Mutations in a nanobody designed against a BolA family transcriptional regulator

The target is a BolA family transcriptional regulator from Betaproteobacteria.

Target sequence: MEIEVILRQRLVDCLNPTELSIVNESHLHAGHVGAAGGAQHFAIRIVSPQFAGIKRMAQHRLVYAAVADLIPHPIHALRIDAKTP

Starting nanobody binder, numbered sequentially rather than by an antibody scheme: QVQLQESGGGLVQAGGSLRLSCVASGRIDDEIIMVWFRQAPGKERKFVAAIFGDVVNYAESVKGRFTISRDNAKNTVHLQMNSLKPEDTAVYYCHSLNMEEGWSYWGKGTQVTVSS

Co-folded model of the target and the binder:
């Protein structure tokens, strides 16, 4: 199962988003030290009611918490755009 | 380096309760994300609950039945599991993630078995 599929399933299950976009940006980091060994980079745009009432840094941490077992391998980094509905 | 040790698992009948604990060898500050995952035999690992600072989050399947909490004085995270169902049967793992430093650690897991 591809990491993007797992990532999507986790975010849906954990954060019940109303909008979710996942883009694999690993190719933009080819040749960077962090990309060595096949570590992957994803951009996530996510709109979730669970972000309401908490600060942006906490919203980002909620996304990371959902996939914490996949950090730093196979997911090296996430670029997160988190919004409330 | 942080070491994590889970405890509190066991065999319980459906409808029962268990309280899991995860003791960390190092300080678990508000910046550290503490997560419970679970994995049943032959299944993908699943998110259960997370806590960092005052923020908690739960998988939909456990909302209203499980409560995650933290005791910073004892470097311990708890998972209170009520109204247990056979589908909650799994090895439960404690996991810590430091996003700023880029490291993470696993506990060894504790078995929870819910009989019908």

All structures and binding effects described here are computed, and none has been measured.

The starting design serves as the reference until a variant improves on it. Ile33→Phe and Phe52→Met replace a CDR1 residue resting on target Arg61 and Ala65 and a CDR2 residue covering target Ala58, Arg61 and Leu62. This variant is predicted to bind far less tightly than the reference. No reliable complex emerges, so the loss cannot be traced to a contact or to either mutation.

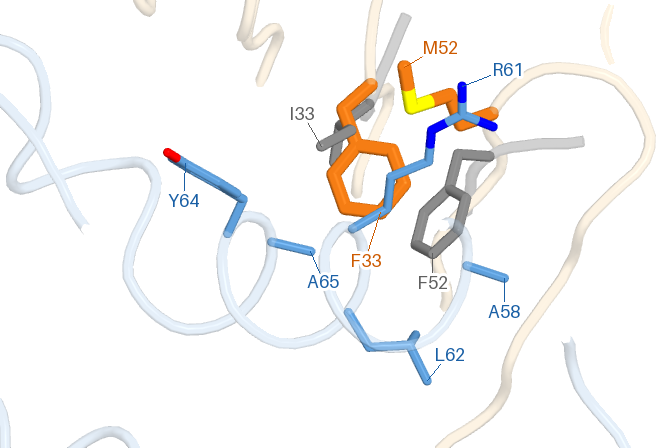
Ile33→Phe and Phe52→Met near target Arg61, Leu62 and Ala65, with old side chains gray, new ones orange and target residues blue. These views use one predicted model apiece and draw its polar contacts as dashes; a bond that most other predictions lack is treated as absent in the text.

Val55→Trp enlarges a CDR2 side chain that touches target Leu62. In the model, this mutation seems unfavorable to binding. The tryptophan lies against target Arg61 and Tyr64, and the binder docks differently, suggesting that the original arrangement cannot accommodate so large a ring.

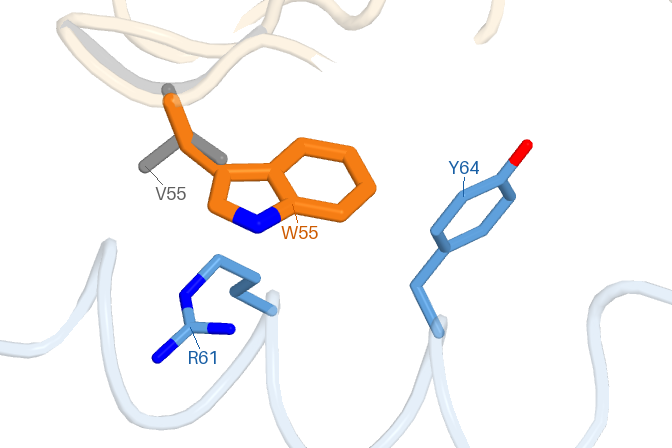
Val55→Trp with target Arg61 and Tyr64, the old binder superimposed on the new pose.

Tyr58→Ala trims a CDR2 residue that only grazes target Cys14, while Leu97→Tyr replaces a CDR3 residue seated on target Tyr64, Ala68 and Ile71. By prediction, the pair may render the binder far less potent at binding than the reference. The variant cannot be placed on the target with confidence. Crowding by the new tyrosine is plausible, but removing the old one may also matter.

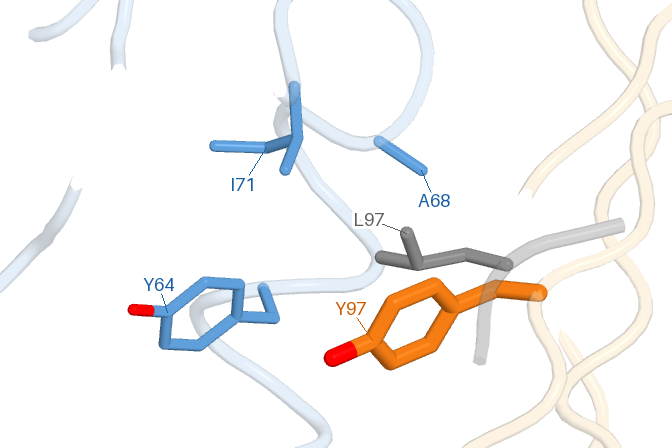
Leu97→Tyr with target Tyr64, Ala68 and Ile71, the variant superimposed on the earlier pose.

Val55→Ala shortens the binder side chain that meets target Leu62. This variant is computed to bind far less tightly than the reference. Alanine keeps no consistent contact with the target. Together with the tryptophan result, this suggests that the site needs a medium-sized side chain, long enough to reach the target without displacing the binder.

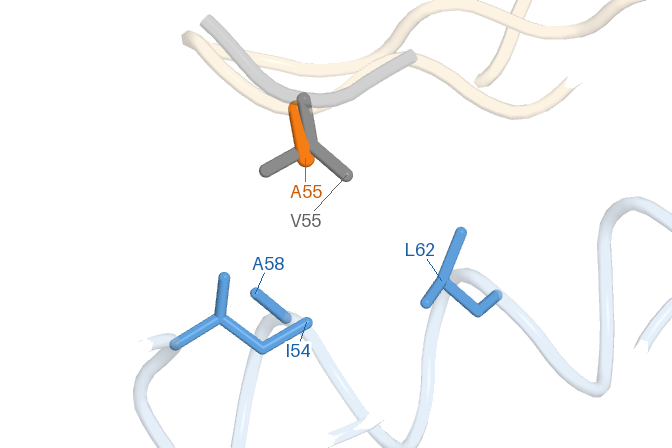
Val55→Ala with target Ile54, Ala58 and Leu62.

Phe52→Tyr adds a hydroxyl to the binder ring lying over target Ala58, Arg61 and Leu62. The prediction suggests that this is unfavorable to binding. Tyrosine keeps the first two contacts but loses Leu62, perhaps because the ring shifts to keep its polar tip away from a nonpolar surface.

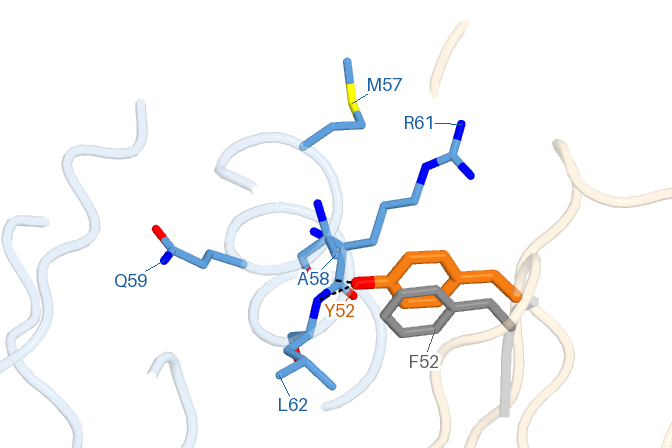
Phe52→Tyr with target Ala58, Arg61 and Leu62.

Ile33→Trp enlarges the binder residue on target Arg61 and Ala65, and Phe52→Leu removes the ring over target Ala58, Arg61 and Leu62. Together they are expected to make the binder far less potent at binding. No dependable bound structure is available to explain this, although moving bulk from one position to the other could spoil the fit against the target helix.

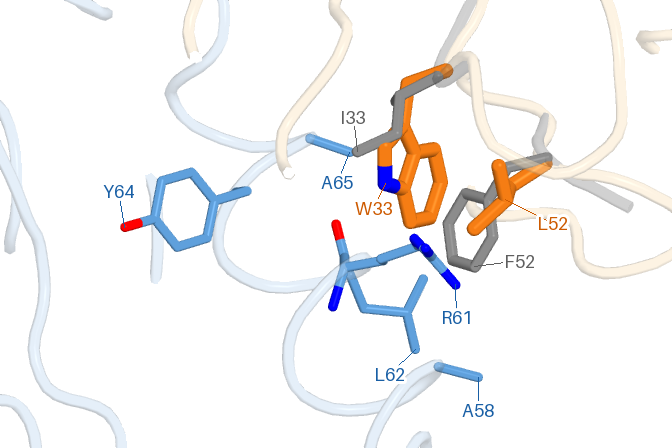
Ile33→Trp and Phe52→Leu with target Arg61, Leu62 and Ala65, the variant superimposed on the earlier pose.

Glu31→Asp in CDR1 and Gly102→Leu in CDR3 alter residues that merely brush target Arg61 and Pro72, respectively. This variant is predicted to bind more tightly and becomes the reference. Binder Asp31 forms a salt bridge with target Arg61, while Leu102 sits loosely beside target Ile71, Pro72 and His76. Binder Ser104 also gains a hydrogen bond to the backbone of target Ala68. The shorter acid may position its charge better, though neither mutation is tested alone.

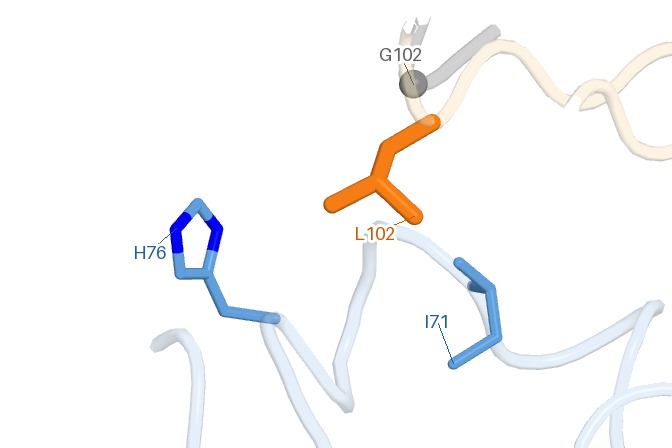
Gly102→Leu with target Ile71 and His76.

Ser104→Leu removes a CDR3 hydroxyl that hydrogen-bonds to the target backbone at Ala68 and Ile71. Modelled in the reference, it seems strongly unfavorable to binding. Leucine rests against target Ala68 and Asp69, but its side chain cannot form those bonds. Binder Asn57 also loses its hydrogen bond to target Cys14, and binder Trp106 leaves target Asp69, so the added bulk probably disturbs the wider interface.

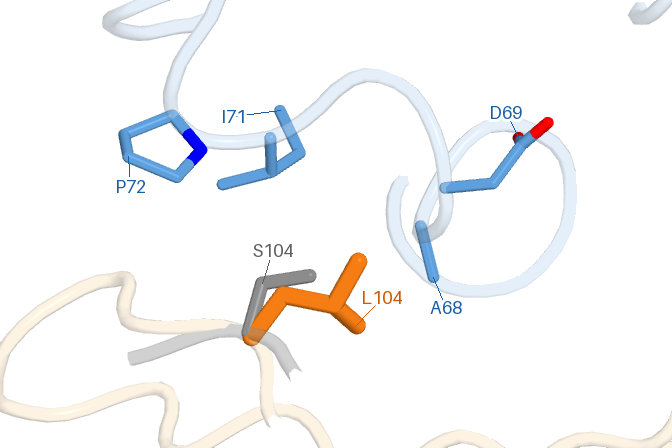
Ser104→Leu with target Ala68, Asp69 and Ile71.

Asn57→Leu replaces a CDR2 residue that hydrogen-bonds to the backbone of target Cys14 and touches target Leu62. The mutation is predicted to render the binder more potent at binding, and it joins the reference. Leucine nestles among target Cys14, Leu15, Leu62 and Ala66. Elsewhere, binder Val35 and His95 lose contact with target Ala65 and Asp69, respectively, and binder Ser104 loses its bond to target Ala68. Covering this hydrophobic patch apparently outweighs these losses and that of the asparagine's hydrogen bond.

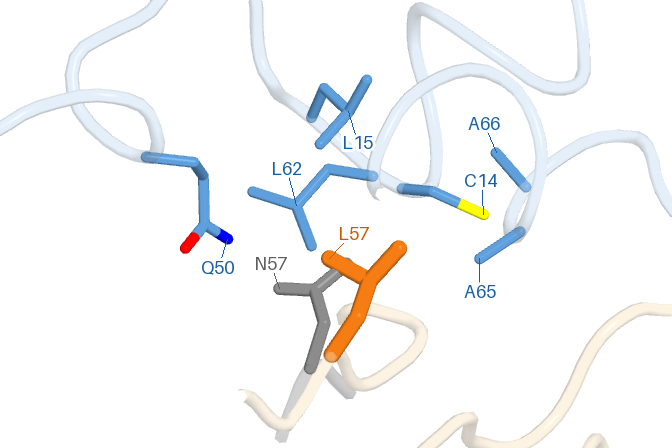
Asn57→Leu with target Cys14, Leu15, Leu62 and Ala66.

Asp31→Gly removes the binder's salt bridge to target Arg61, while Leu102→Tyr replaces a residue that skims target Ile71, Pro72 and His76. This variant is computed to bind about as tightly as the reference and is not carried forward. Tyrosine settles against those residues and hydrogen-bonds to the His76 backbone. Glycine hardly reaches target Arg61, which loses contact with binder Met99 but gains a hydrogen bond involving the backbone of binder Asp30. Gains and losses may cancel, or both sites may matter little.

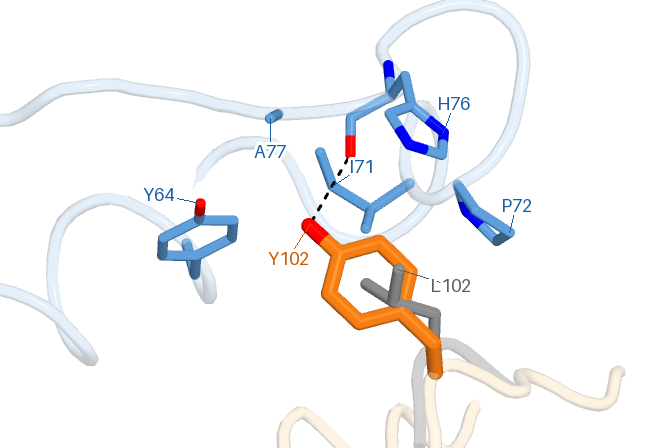
Leu102→Tyr with target Ile71, Pro72 and His76.

Phe52→Trp expands the binder ring over target Ala58, Arg61 and Leu62, and His95→Arg replaces a CDR3 residue that touches target Ala68 and hydrogen-bonds to its backbone. In the prediction, the pair appears highly unfavorable to binding. Tryptophan retains target Ala58 and Arg61 but misses Leu62, as tyrosine does. Arginine bonds to the target backbone at Ala68, Asp69 and Ile71, while binder Leu97 loses contact with Ile71. The added polar contacts may not repay the disturbed nonpolar packing.

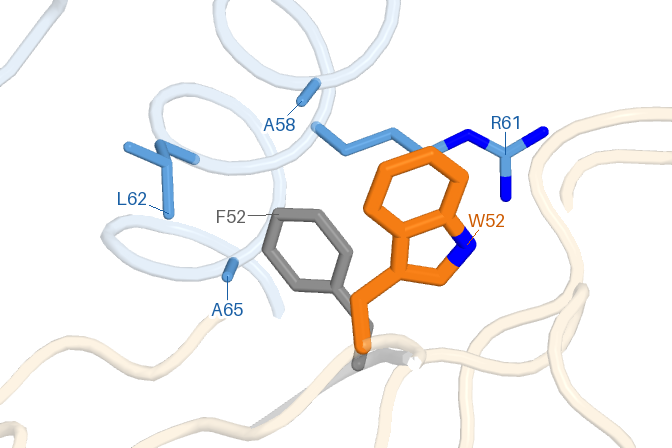
Phe52→Trp with target Ala58, Arg61 and Leu62.

His95→Arg and Ser104→Trp replace binder residues bonded to the target backbone at Ala68 and Ile71, respectively. By computation, they may leave the binder less potent at binding than the reference. Arginine again bonds to target Ala68, Asp69 and Ile71, while tryptophan trades the serine's hydrogen bond for contact with target Pro72. This fits a preference for a small polar residue at binder position 104, though arginine may share responsibility.

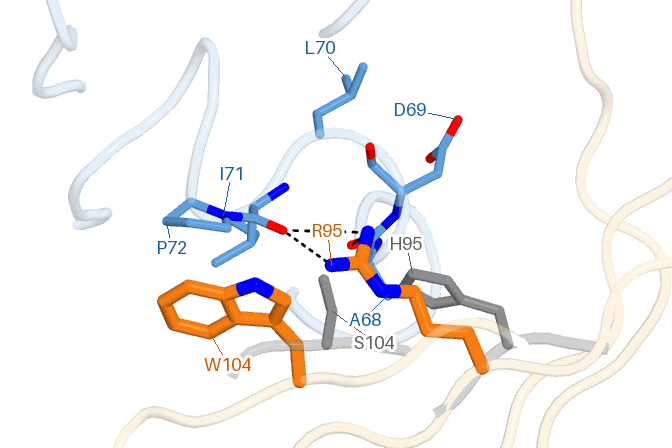
His95→Arg and Ser104→Trp with target Ala68, Asp69, Ile71 and Pro72.

Leu97→Glu puts a charge on the binder residue that contacts target Tyr64, Ala68 and Ile71. This variant is predicted to bind far less tightly than the reference. Its position on the target is uncertain. The likely cause is the cost of stripping water from a carboxylate to place it against a largely nonpolar surface.

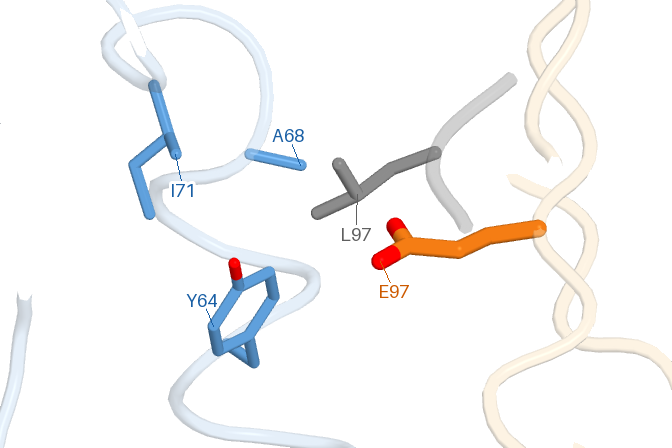
Leu97→Glu with target Tyr64, Ala68 and Ile71.

Asp31→Ser removes the acid paired with target Arg61, and Leu97→Ile reshapes the side chain on target Tyr64, Ala68 and Ile71. When modelled in the reference, the combination seems very unfavorable to binding. Serine scarcely meets Arg61, isoleucine keeps only Ala68, and binder His95 and Ser104 lose their hydrogen bonds to the target backbone. Because the glycine variant tolerates losing the salt bridge, isoleucine's branching nearer the backbone is the likelier cause, although this is not isolated.

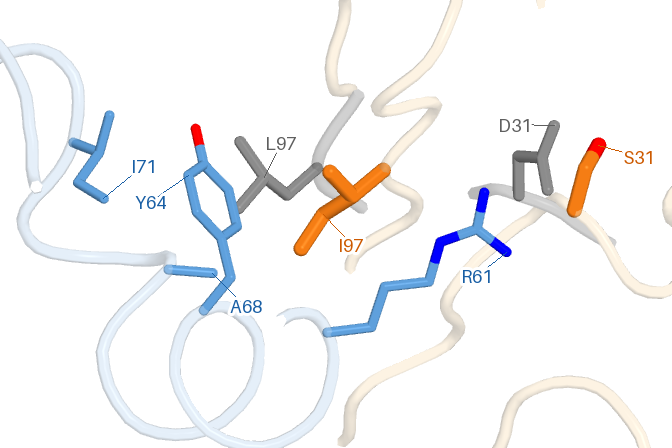
Leu97→Ile and Asp31→Ser with target Arg61, Tyr64, Ala68 and Ile71.

Val56→Pro changes a CDR2 residue in marginal contact with target Leu62, and Met99→Leu changes a CDR3 residue lying on target Arg61 and Tyr64. The pair is expected to make the binder more potent at binding, and the variant becomes the reference. Both new residues keep their predecessors' contacts. Elsewhere, binder Phe47, Phe52 and Val55 gain contacts with target Arg10, Met57 and Ile54, respectively. Binder Asp31 loses its salt bridge, Phe52 leaves target Leu62, and Leu97 leaves target Tyr64. The less flexible residues may reseat the binder slightly, but the contacts do not clearly explain the gain.

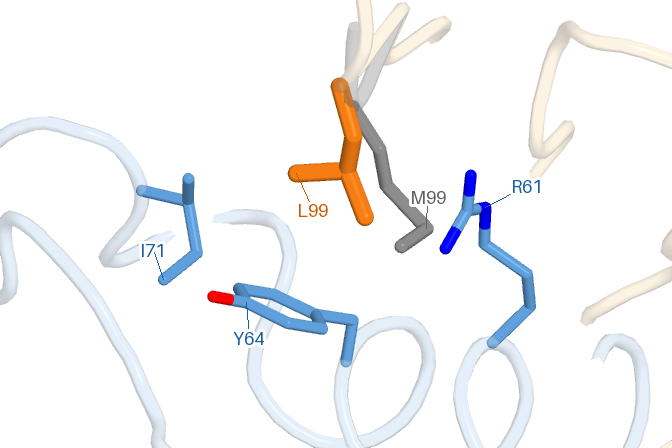
Met99→Leu with target Arg61, Tyr64 and Ile71.

Leu57→Arg replaces the binder side chain lodged among target Cys14, Leu15, Leu62 and Ala66. This variant is computed to bind far less tightly than the reference. It yields no trustworthy complex. A long, charged side chain probably suits this hydrophobic patch poorly, consistent with leucine's advantage over asparagine.

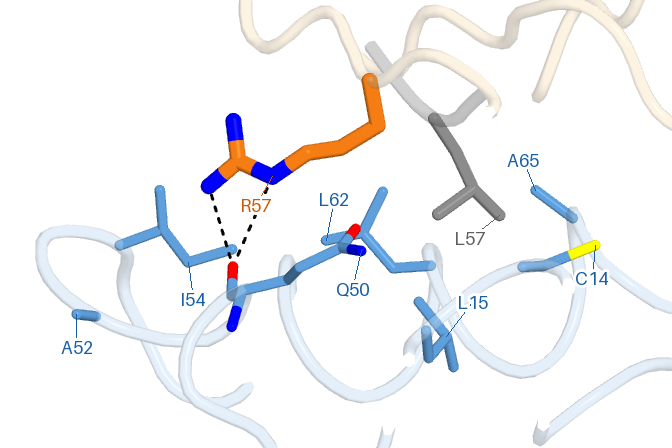
Leu57→Arg with target Cys14, Leu15 and Leu62.

His95→Arg and Leu102→Tyr replace the binder residues bonded to target Ala68 and now resting on target Pro72, respectively. By prediction, they may render the binder less potent at binding than the reference. Arginine bonds to the target backbone at Ala68 and Ile71 but loses histidine's close fit against Ala68. Tyrosine touches target Pro72 and His76 and bonds to the latter's backbone. Every variant containing Arg95 fares worse, which casts suspicion on it, although it never appears alone.

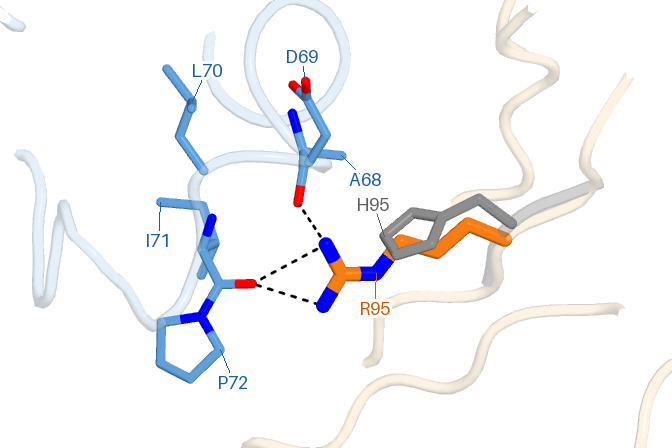
His95→Arg with target Ala68, Asp69 and Ile71.

The best design carries Glu31→Asp, Val56→Pro, Asn57→Leu, Met99→Leu and Gly102→Leu. It has a confidently modelled interface and is predicted to bind far better than the starting nanobody.

Final sequence: QVQLQESGGGLVQAGGSLRLSCVASGRIDDDIIMVWFRQAPGKERKFVAAIFGDVPLYAESVKGRFTISRDNAKNTVHLQMNSLKPEDTAVYYCHSLNLEELWSYWGKGTQVTVSS

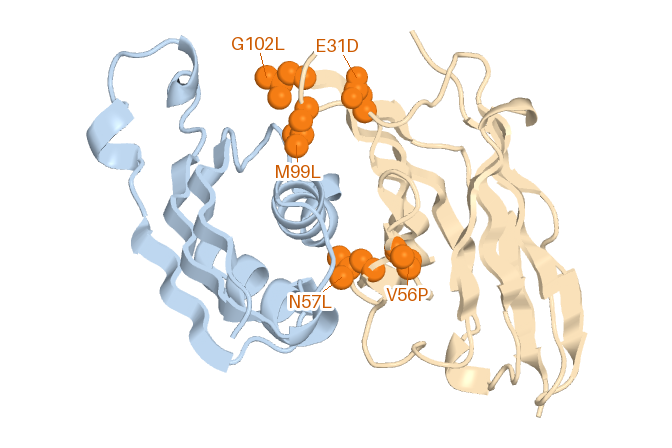
The whole final complex, with the target pale blue, the binder pale orange and side chains that differ from the start as orange spheres.

The predictions favor a binder that covers the target's helical face with closely fitted nonpolar side chains. Single mutations give the clearest evidence: leucine at binder position 57 for the patch of target Cys14, Leu15, Leu62 and Ala66, valine at 55 for target Ile54 and Leu62, phenylalanine at 52 for target Met57, Ala58 and Arg61, and leucine at 97 for target Ala68 and Ile71. Binder Ile33 and Leu99 extend this surface around target Arg61. In the framework, binder Phe47 meets target Arg10, Cys14 and Ala66, while binder Phe37, Trp106 and a salt-bridging Arg45 surround target Asp69, though none of these four is varied.

The predictions also favor keeping a small serine at binder position 104 and, less certainly, a histidine at 95 to bond with the target backbone, whereas the salt bridge from position 31 appears dispensable. They argue against charge at 57 or 97, a much larger or smaller residue at 55, a hydroxyl on the ring at 52, and bulk at 104. Additional hydrogen bonds do not by themselves signal tighter predicted binding, especially when nonpolar fit is lost.